The target is the cell division protein SepF homolog from Cyanophora paradoxa.

Target sequence: MTFDYTNSFYNYDQYNNKKFDIVVLKPLKEEEIEYYLMQSLDALRINKAVVFNFEHIDYPLAQRILDSLAGATYALGGDKTCIREKLYFFVPKTVKLQAPNNETPSFF

Starting binder sequence: SPEDDFVTVLKDEDEEGVEEIVFVMHAGTLYVRSYDEIDELIEELEELAERVDEESRRRLENIIKILKRIRGQ

The two are predicted to dock like this:
Amino acid sequence: MTFDYTNSFYNYDQYNNKKFDIVVLKPLKEEEIEYYLMQSLDALRINKAVVFNFEHIDYPLAQRILDSLAGATYALGGDKTCIREKLYFFVPKTVKLQAPNNETPSFF
Amino acid sequence: SPEDDFVTVLKDEDEEGVEEIVFVMHAGTLYVRSYDEIDELIEELEELAERVDEESRRRLENIIKILKRIRGQ
Repeated sequence: MTFDYTNSFYNYDQYNNKKFDIVVLKPLKEEEIEYYLMQSLDALRINKAVVFNFEHIDYPLAQRILDSLAGATYALGGDKTCIREKLYFFVPKTVKLQAPNNETPSFF
Repeated sequence: SPEDDFVTVLKDEDEEGVEEIVFVMHAGTLYVRSYDEIDELIEELEELAERVDEESRRRLENIIKILKRIRGQ
């Protein structure tokens, strides 16, 4: 299930039926990384958020892709946070993100 | 806007187990936490509710109720 990652996620809305547009990406192989990077950037350009899960990707490659995605996200005016180890969330410029640490979000 | 408040949970499931990600939108700000941090998120929102106007407090209290139900209380 290389691109069927969304089957692993379940949305649970109890207030306001407003859809929250999230693209969930979990590459399983290193050759998929470039494709998923492009998918992430495409999503951010059309104001969708991205959950990117590096769980199955070796850290040296994962770090390079994370740095590239983080830089591009910043250039687009968006923001990112680490949800947990190897699990990152990126938002487009239209979303104000509150991180869990002591600092206010550093971007917007 | 107040109509844009929501709570969403996404589940990431694989052979190693289930990861749940909690999203809360309130007053244009998106909070995202691992499910493991839901108690801390509830505490943060309870503290925020003490510092905001009556309308925002009512909305936060509704969000907190939903989070507690998701937690199983």

All structures and binding outcomes here are computational predictions, and none has been measured.

Problem: How does the starting binder fare with N62Y and I63Y in its second helix?

Solution: It is predicted to bind far better and becomes the current lead. N62 has no steady contact and I63 only grazes target Y15. Now Y62 packs against target Y15, while Y63 packs against and hydrogen-bonds to target D13. The binder's first strand also gains backbone bonds to target Y10 and Y12. The tyrosines' longer reach may help, but neither can be credited alone.

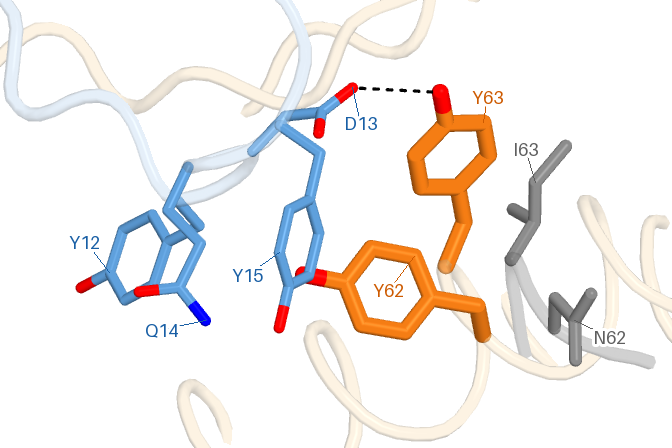
N62Y and I63Y, with old side chains gray, new ones orange, and target Y12, D13, Q14 and Y15 blue. Dashes in these pictures mark polar contacts in a single prediction; the text counts only contacts that most of the models share.

Problem: What does E19V do in the binder's second strand?

Solution: Predicted binding is worse, so the lead stays. E19 forms a salt bridge with target R84, whereas valine finds no steady partner and the binder shifts. Valine may be too short to stay in touch with the arginine.

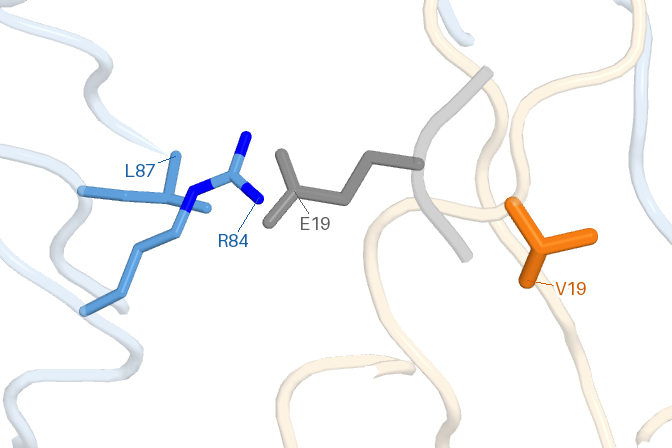
E19V beside target R84 and L87.

Problem: What follows from D14F in the first strand with E16D in the adjoining loop?

Solution: This candidate is predicted to bind better and takes the lead. D14 has a salt bridge to target K26 but sits near the like-charged target E55. F14 instead packs against target N53, E55, R84 and L87. Binder E16 also lies close to that glutamate, which the shorter D16 hardly meets. Added packing and reduced repulsion could both contribute.

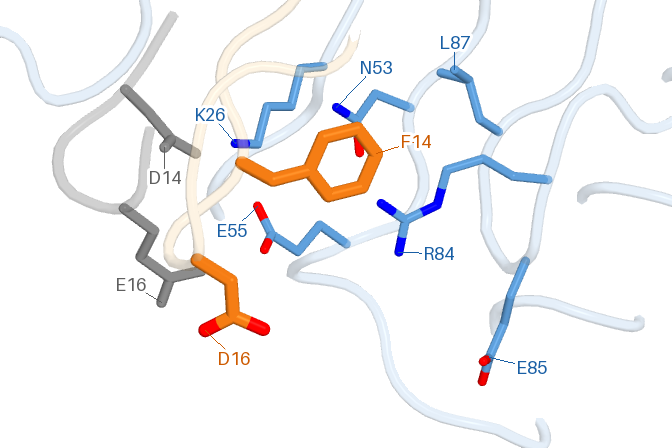
D14F and E16D near target K26, N53, E55, R84 and L87, with the old binder overlaid on the new pose.

Problem: Does D5E, in the loop before the first strand, change anything?

Solution: The prediction is slightly better binding, and the mutation is carried forward. D5 brushes target D13, and E5 brushes target D13, Y15 and N16. Such faint contacts do not explain the gain.

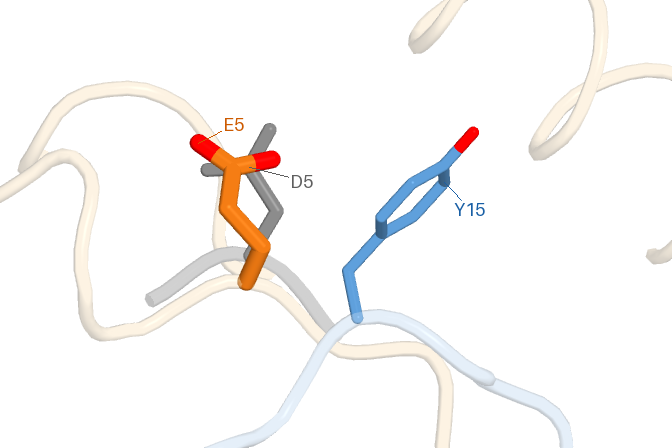
D5E near target Y15.

Problem: How do V32I in the third strand and Y62N in the second helix perform together?

Solution: The candidate is predicted to bind far worse and is dropped. I32 keeps its contacts with target F89 and Q98 but trades target I83 for L97. N62 only skims target Q14, where tyrosine packs against both Q14 and Y15. Either change could be costly.

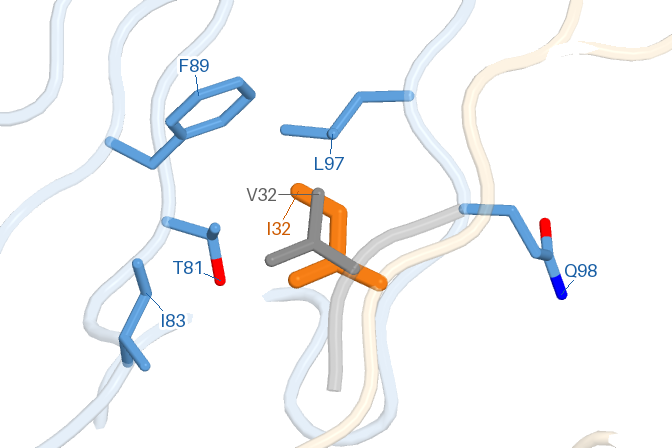
V32I among target I83, F89, L97 and Q98.

Problem: What happens with D12L in the first strand and E15N in the next loop?

Solution: Binding is predicted to be far worse, and neither mutation is kept. D12 hydrogen-bonds to target Y5 and N53, while leucine gives up those bonds to pack against target V24 and L87. N15 removes a like charge near target E55 and adds a hydrogen bond to it. That looks benign, making D12L the likelier cause, though it is not isolated.

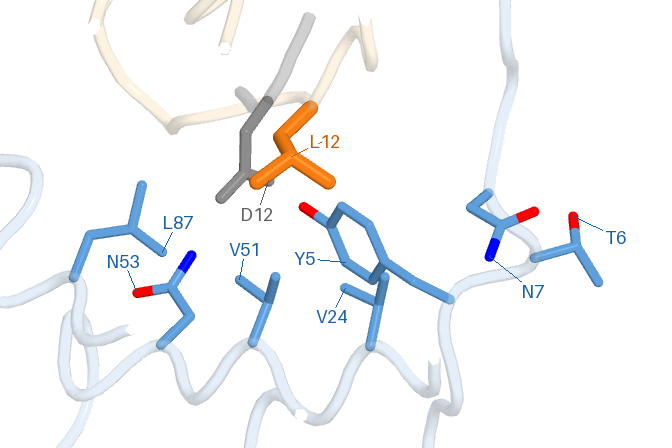
D12L among target Y5, V24, N53 and L87.

Problem: How does R33Y, in the third strand, compare with the current lead?

Solution: Predicted binding is about the same, so R33 remains. Arginine rests against target P100, and tyrosine against both A99 and P100. Either an aliphatic stem or a ring seems able to cover this loop.

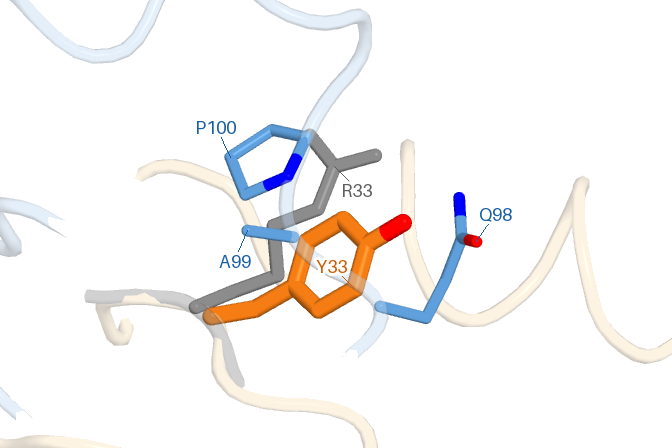
R33Y beside target Q98, A99 and P100.

Problem: What is the effect of two loop mutations, E15Y and G28E?

Solution: Little change in binding is predicted, and the lead stands. Y15 sheds a negative charge while keeping the packing and backbone hydrogen bond to target E55. E28 keeps glycine's backbone bond to target K96. Main-chain bonds can survive a side-chain swap, which may explain the tolerance.

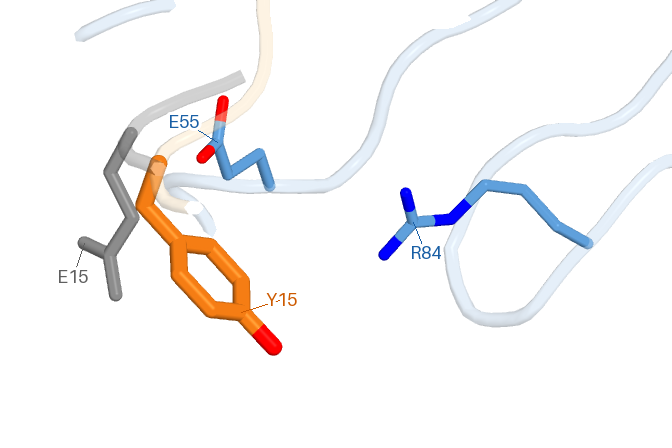
E15Y near target E55 and R84.

Problem: What if F14D and Y62N restore two starting residues in the first strand and second helix?

Solution: The result is far worse predicted binding, so both aromatics stay. D14 regains the salt bridge to target K26 but loses the ring's packing against target N53, E55, R84 and L87. N62 contacts target Y15 but no longer Q14. The binder shifts and loses a backbone bond to target Y12. The salt bridge apparently cannot offset these combined losses.

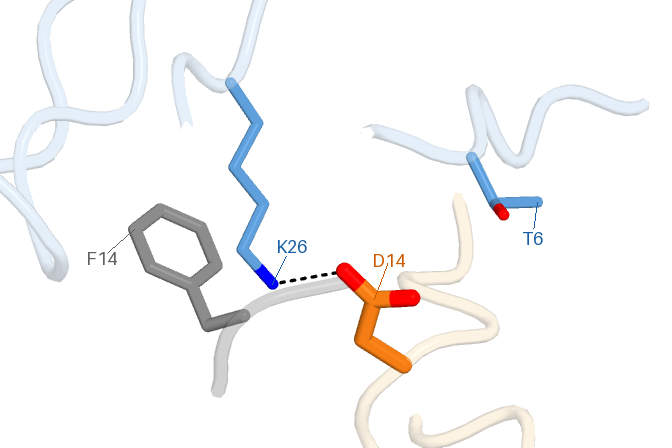
F14D near target T6 and K26, with the old binder overlaid on the new pose.

Problem: How does the third-strand mutation V32I fare alone?

Solution: It is predicted to bind worse, and valine is retained. Packing again moves from target I83 to L97, while contacts with target F89 and Q98 persist. The extra methyl group may fit this hydrophobic patch less well. The loss is smaller than with Y62N added, suggesting that both mutations contribute in that pair.

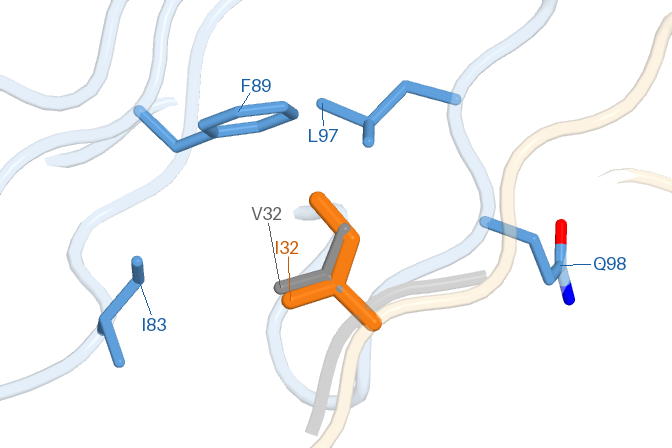
V32I beside target I83, F89, L97 and Q98.

Problem: What does T8L do in the first strand?

Solution: Worse binding is predicted, leaving the lead unchanged. Both side chains pack against target F9 and N11, but only threonine hydrogen-bonds to target N11 and the backbone of Y10. Its hydroxyl probably helps secure the paired strands.

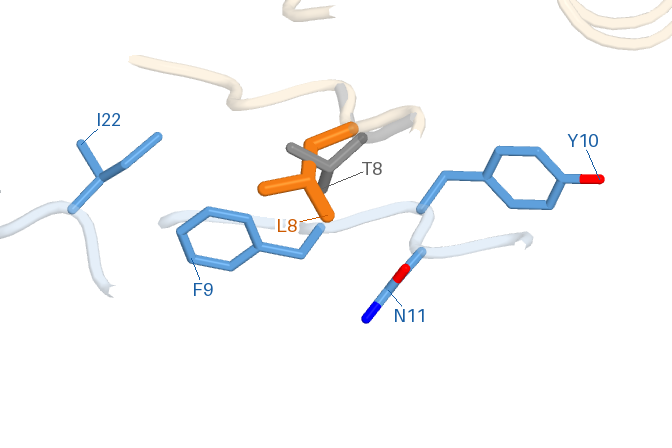
T8L alongside target F9, Y10 and N11.

Problem: Where does the loop mutation E37Q, combined with Y62N in the second helix, leave the binder?

Solution: It is predicted to bind about as well as the current lead, which stays. Both E37 and Q37 hardly reach target P100. N62 again gives up packing against target Q14 and Y15, so the tyrosine is not always needed. The contacts do not make clear why its removal is tolerated here.

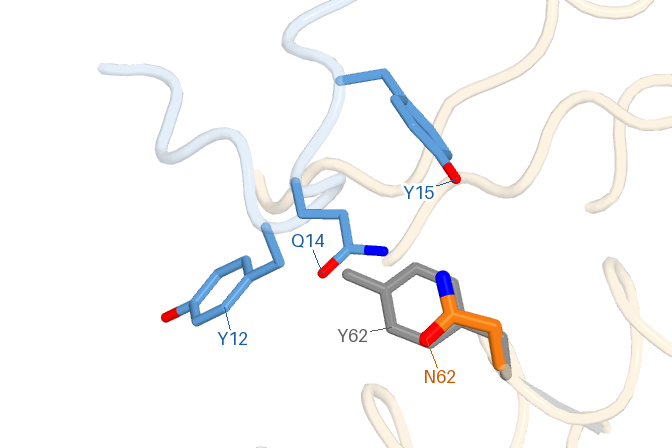
Y62N near target Y12, Q14 and Y15.

Problem: Does I21L in the second strand alter the outcome?

Solution: Predicted binding is essentially level, and I21 is kept. Both isomers pack against target I83 and L87, suggesting that hydrophobic bulk matters more here than where the side chain branches.

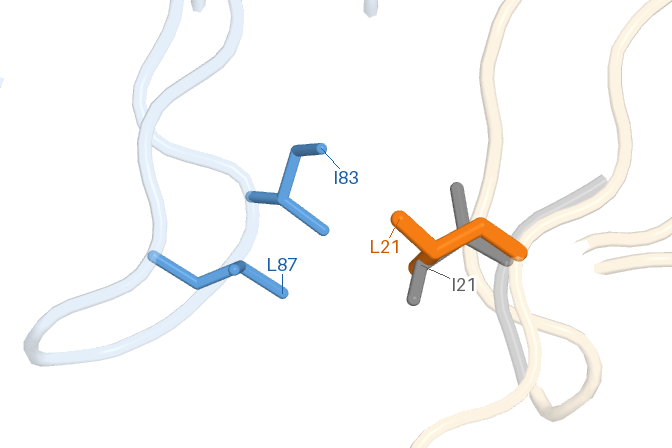
I21L against target I83 and L87.

Problem: What comes of L10Y in the first strand with E44S in the first helix?

Solution: This candidate is predicted to bind far worse and is set aside. L10 nestles among target N7, F9, V24 and V51, whereas E44 only brushes target Q98. The mutant cannot be placed reliably, so its contacts are unknown. Tyrosine may be too large and polar for leucine's site, although an effect of serine on the helix cannot be excluded.

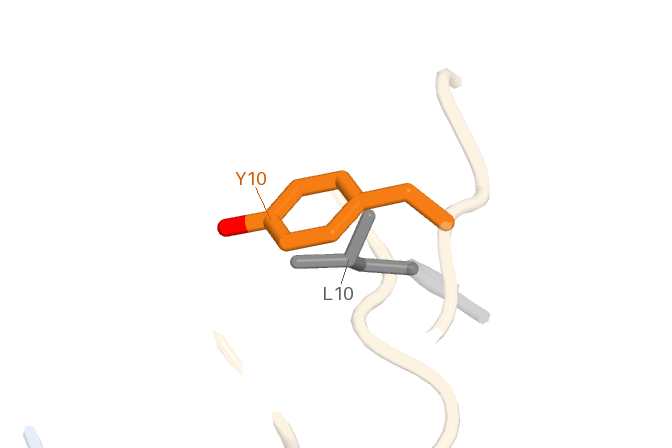
L10Y, with the old binder overlaid on the new pose and no target residue close enough to draw.

Problem: How does E19I in the second strand perform alongside the helix mutation Y62N?

Solution: Binding is predicted to be similar, and the lead holds. I19 loses the salt bridge to target R84 but still packs against it, while N62 replaces tyrosine's packing with a hydrogen bond to target Q14. Comparison with E19V suggests that touching the arginine matters more than pairing its charge, though the second mutation clouds this inference.

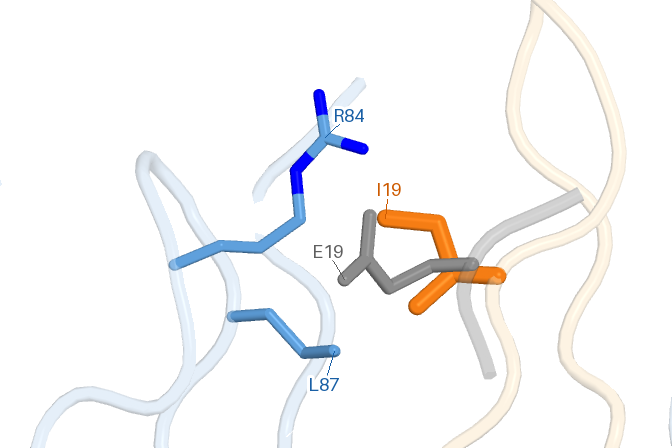
E19I beside target R84 and L87.

Problem: What results from E5L in the opening loop and D12S in the first strand?

Solution: Far worse binding is predicted, and both are discarded. Binder position 5 stays peripheral. S12 keeps a hydrogen bond to target N53 and touches L87, but loses target Y5, and the strand loses bonds to target Y10. Both replacements of D12 give up target Y5, hinting that aspartate's link between Y5 and N53 matters, though neither is tested alone.

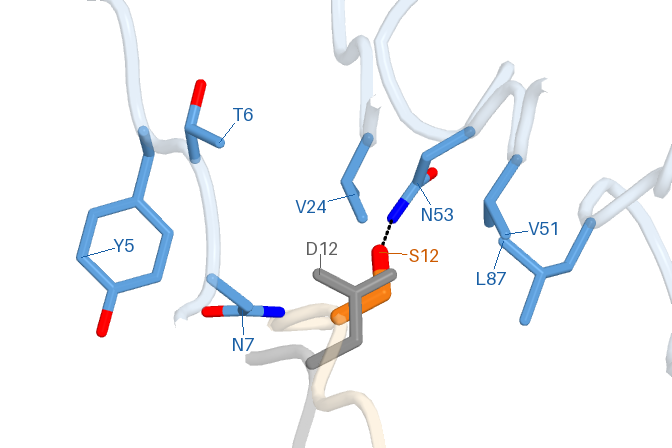
D12S among target Y5, N53 and L87.

Problem: What does E13N do in the first strand?

Solution: The candidate is predicted to bind worse, so E13 stays. Asparagine keeps the hydrogen bonds to target T6 and K26 and adds another to T6, but loses glutamate's packing against that threonine. The longer side chain may offer more than the extra bond does.

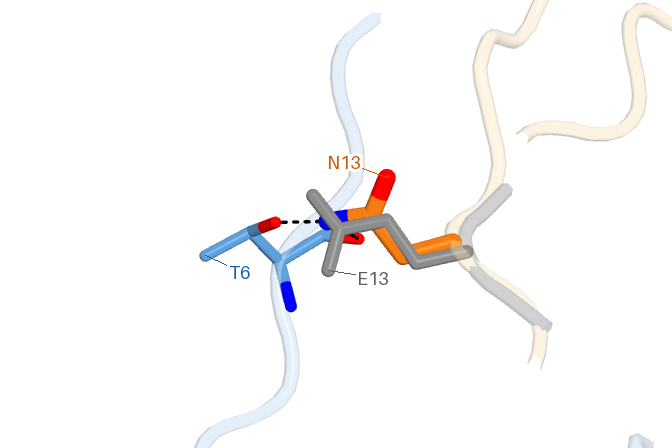
E13N next to target T6.

Problem: How does the binder respond to L30S in its third strand?

Solution: Predicted binding becomes far worse, and the mutation is rejected. L30 packs against target F20 and F89 while its backbone pairs with target K96 and Q98. With serine, no dependable binding arrangement emerges. A small polar side chain probably removes a hydrophobic anchor for this strand.

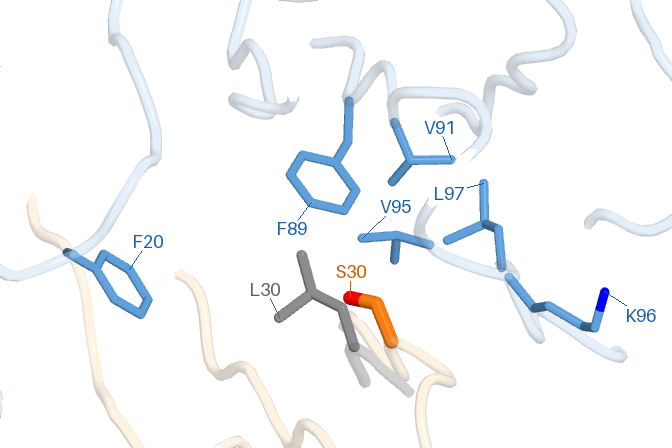
L30S among target F20, F89, V91, V95, K96 and L97.

The best design overall carries D5E, D14F, E16D, N62Y and I63Y, and is predicted to bind far better than the start.

Final sequence: SPEDEFVTVLKDEFEDGVEEIVFVMHAGTLYVRSYDEIDELIEELEELAERVDEESRRRLEYYIKILKRIRGQ

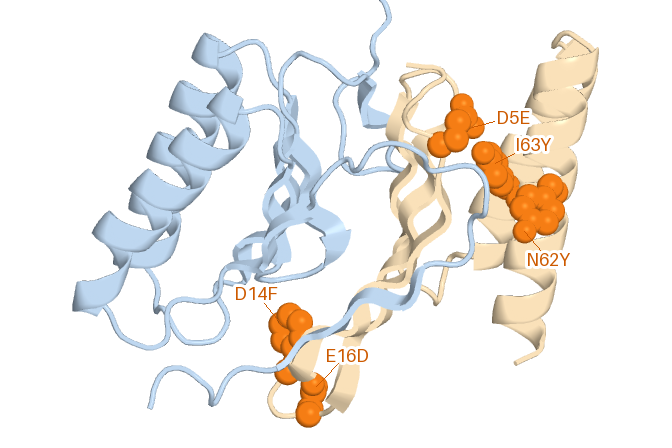
The final complex, with the target pale blue, the binder pale orange and side chains that differ from the start as orange spheres.

The predictions favor a binder that pairs backbones with the target in two places: its first strand along target T6 to Y12, and its third along target K96 to Q98. Closely fitting hydrophobic side chains support this pairing. Binder L10 meets target F9, V24 and V51, binder L30 meets target F20 and F89, and binder V32 meets target I83 and F89. Either isoleucine or leucine serves at binder position 21.

Along the binder's first strand, the favored pattern is a hydroxyl at T8, an aspartate at 12 linking target Y5 and N53, and the length of E13. Binder position 19 seems to need enough reach to touch target R84. Aromatics at binder positions 14, 62 and 63 accompany the main predicted gains, though none is isolated and Y62 is sometimes dispensable. Binder positions 15, 28, 33 and 37 appear tolerant.

The predictions argue against serine at binder position 30, isoleucine at 32, leucine at 8, asparagine at 13 and valine at 19. With less certainty, because the evidence comes from paired mutations, they also disfavor a bulky ring at 10 and replacing the aspartate at 12.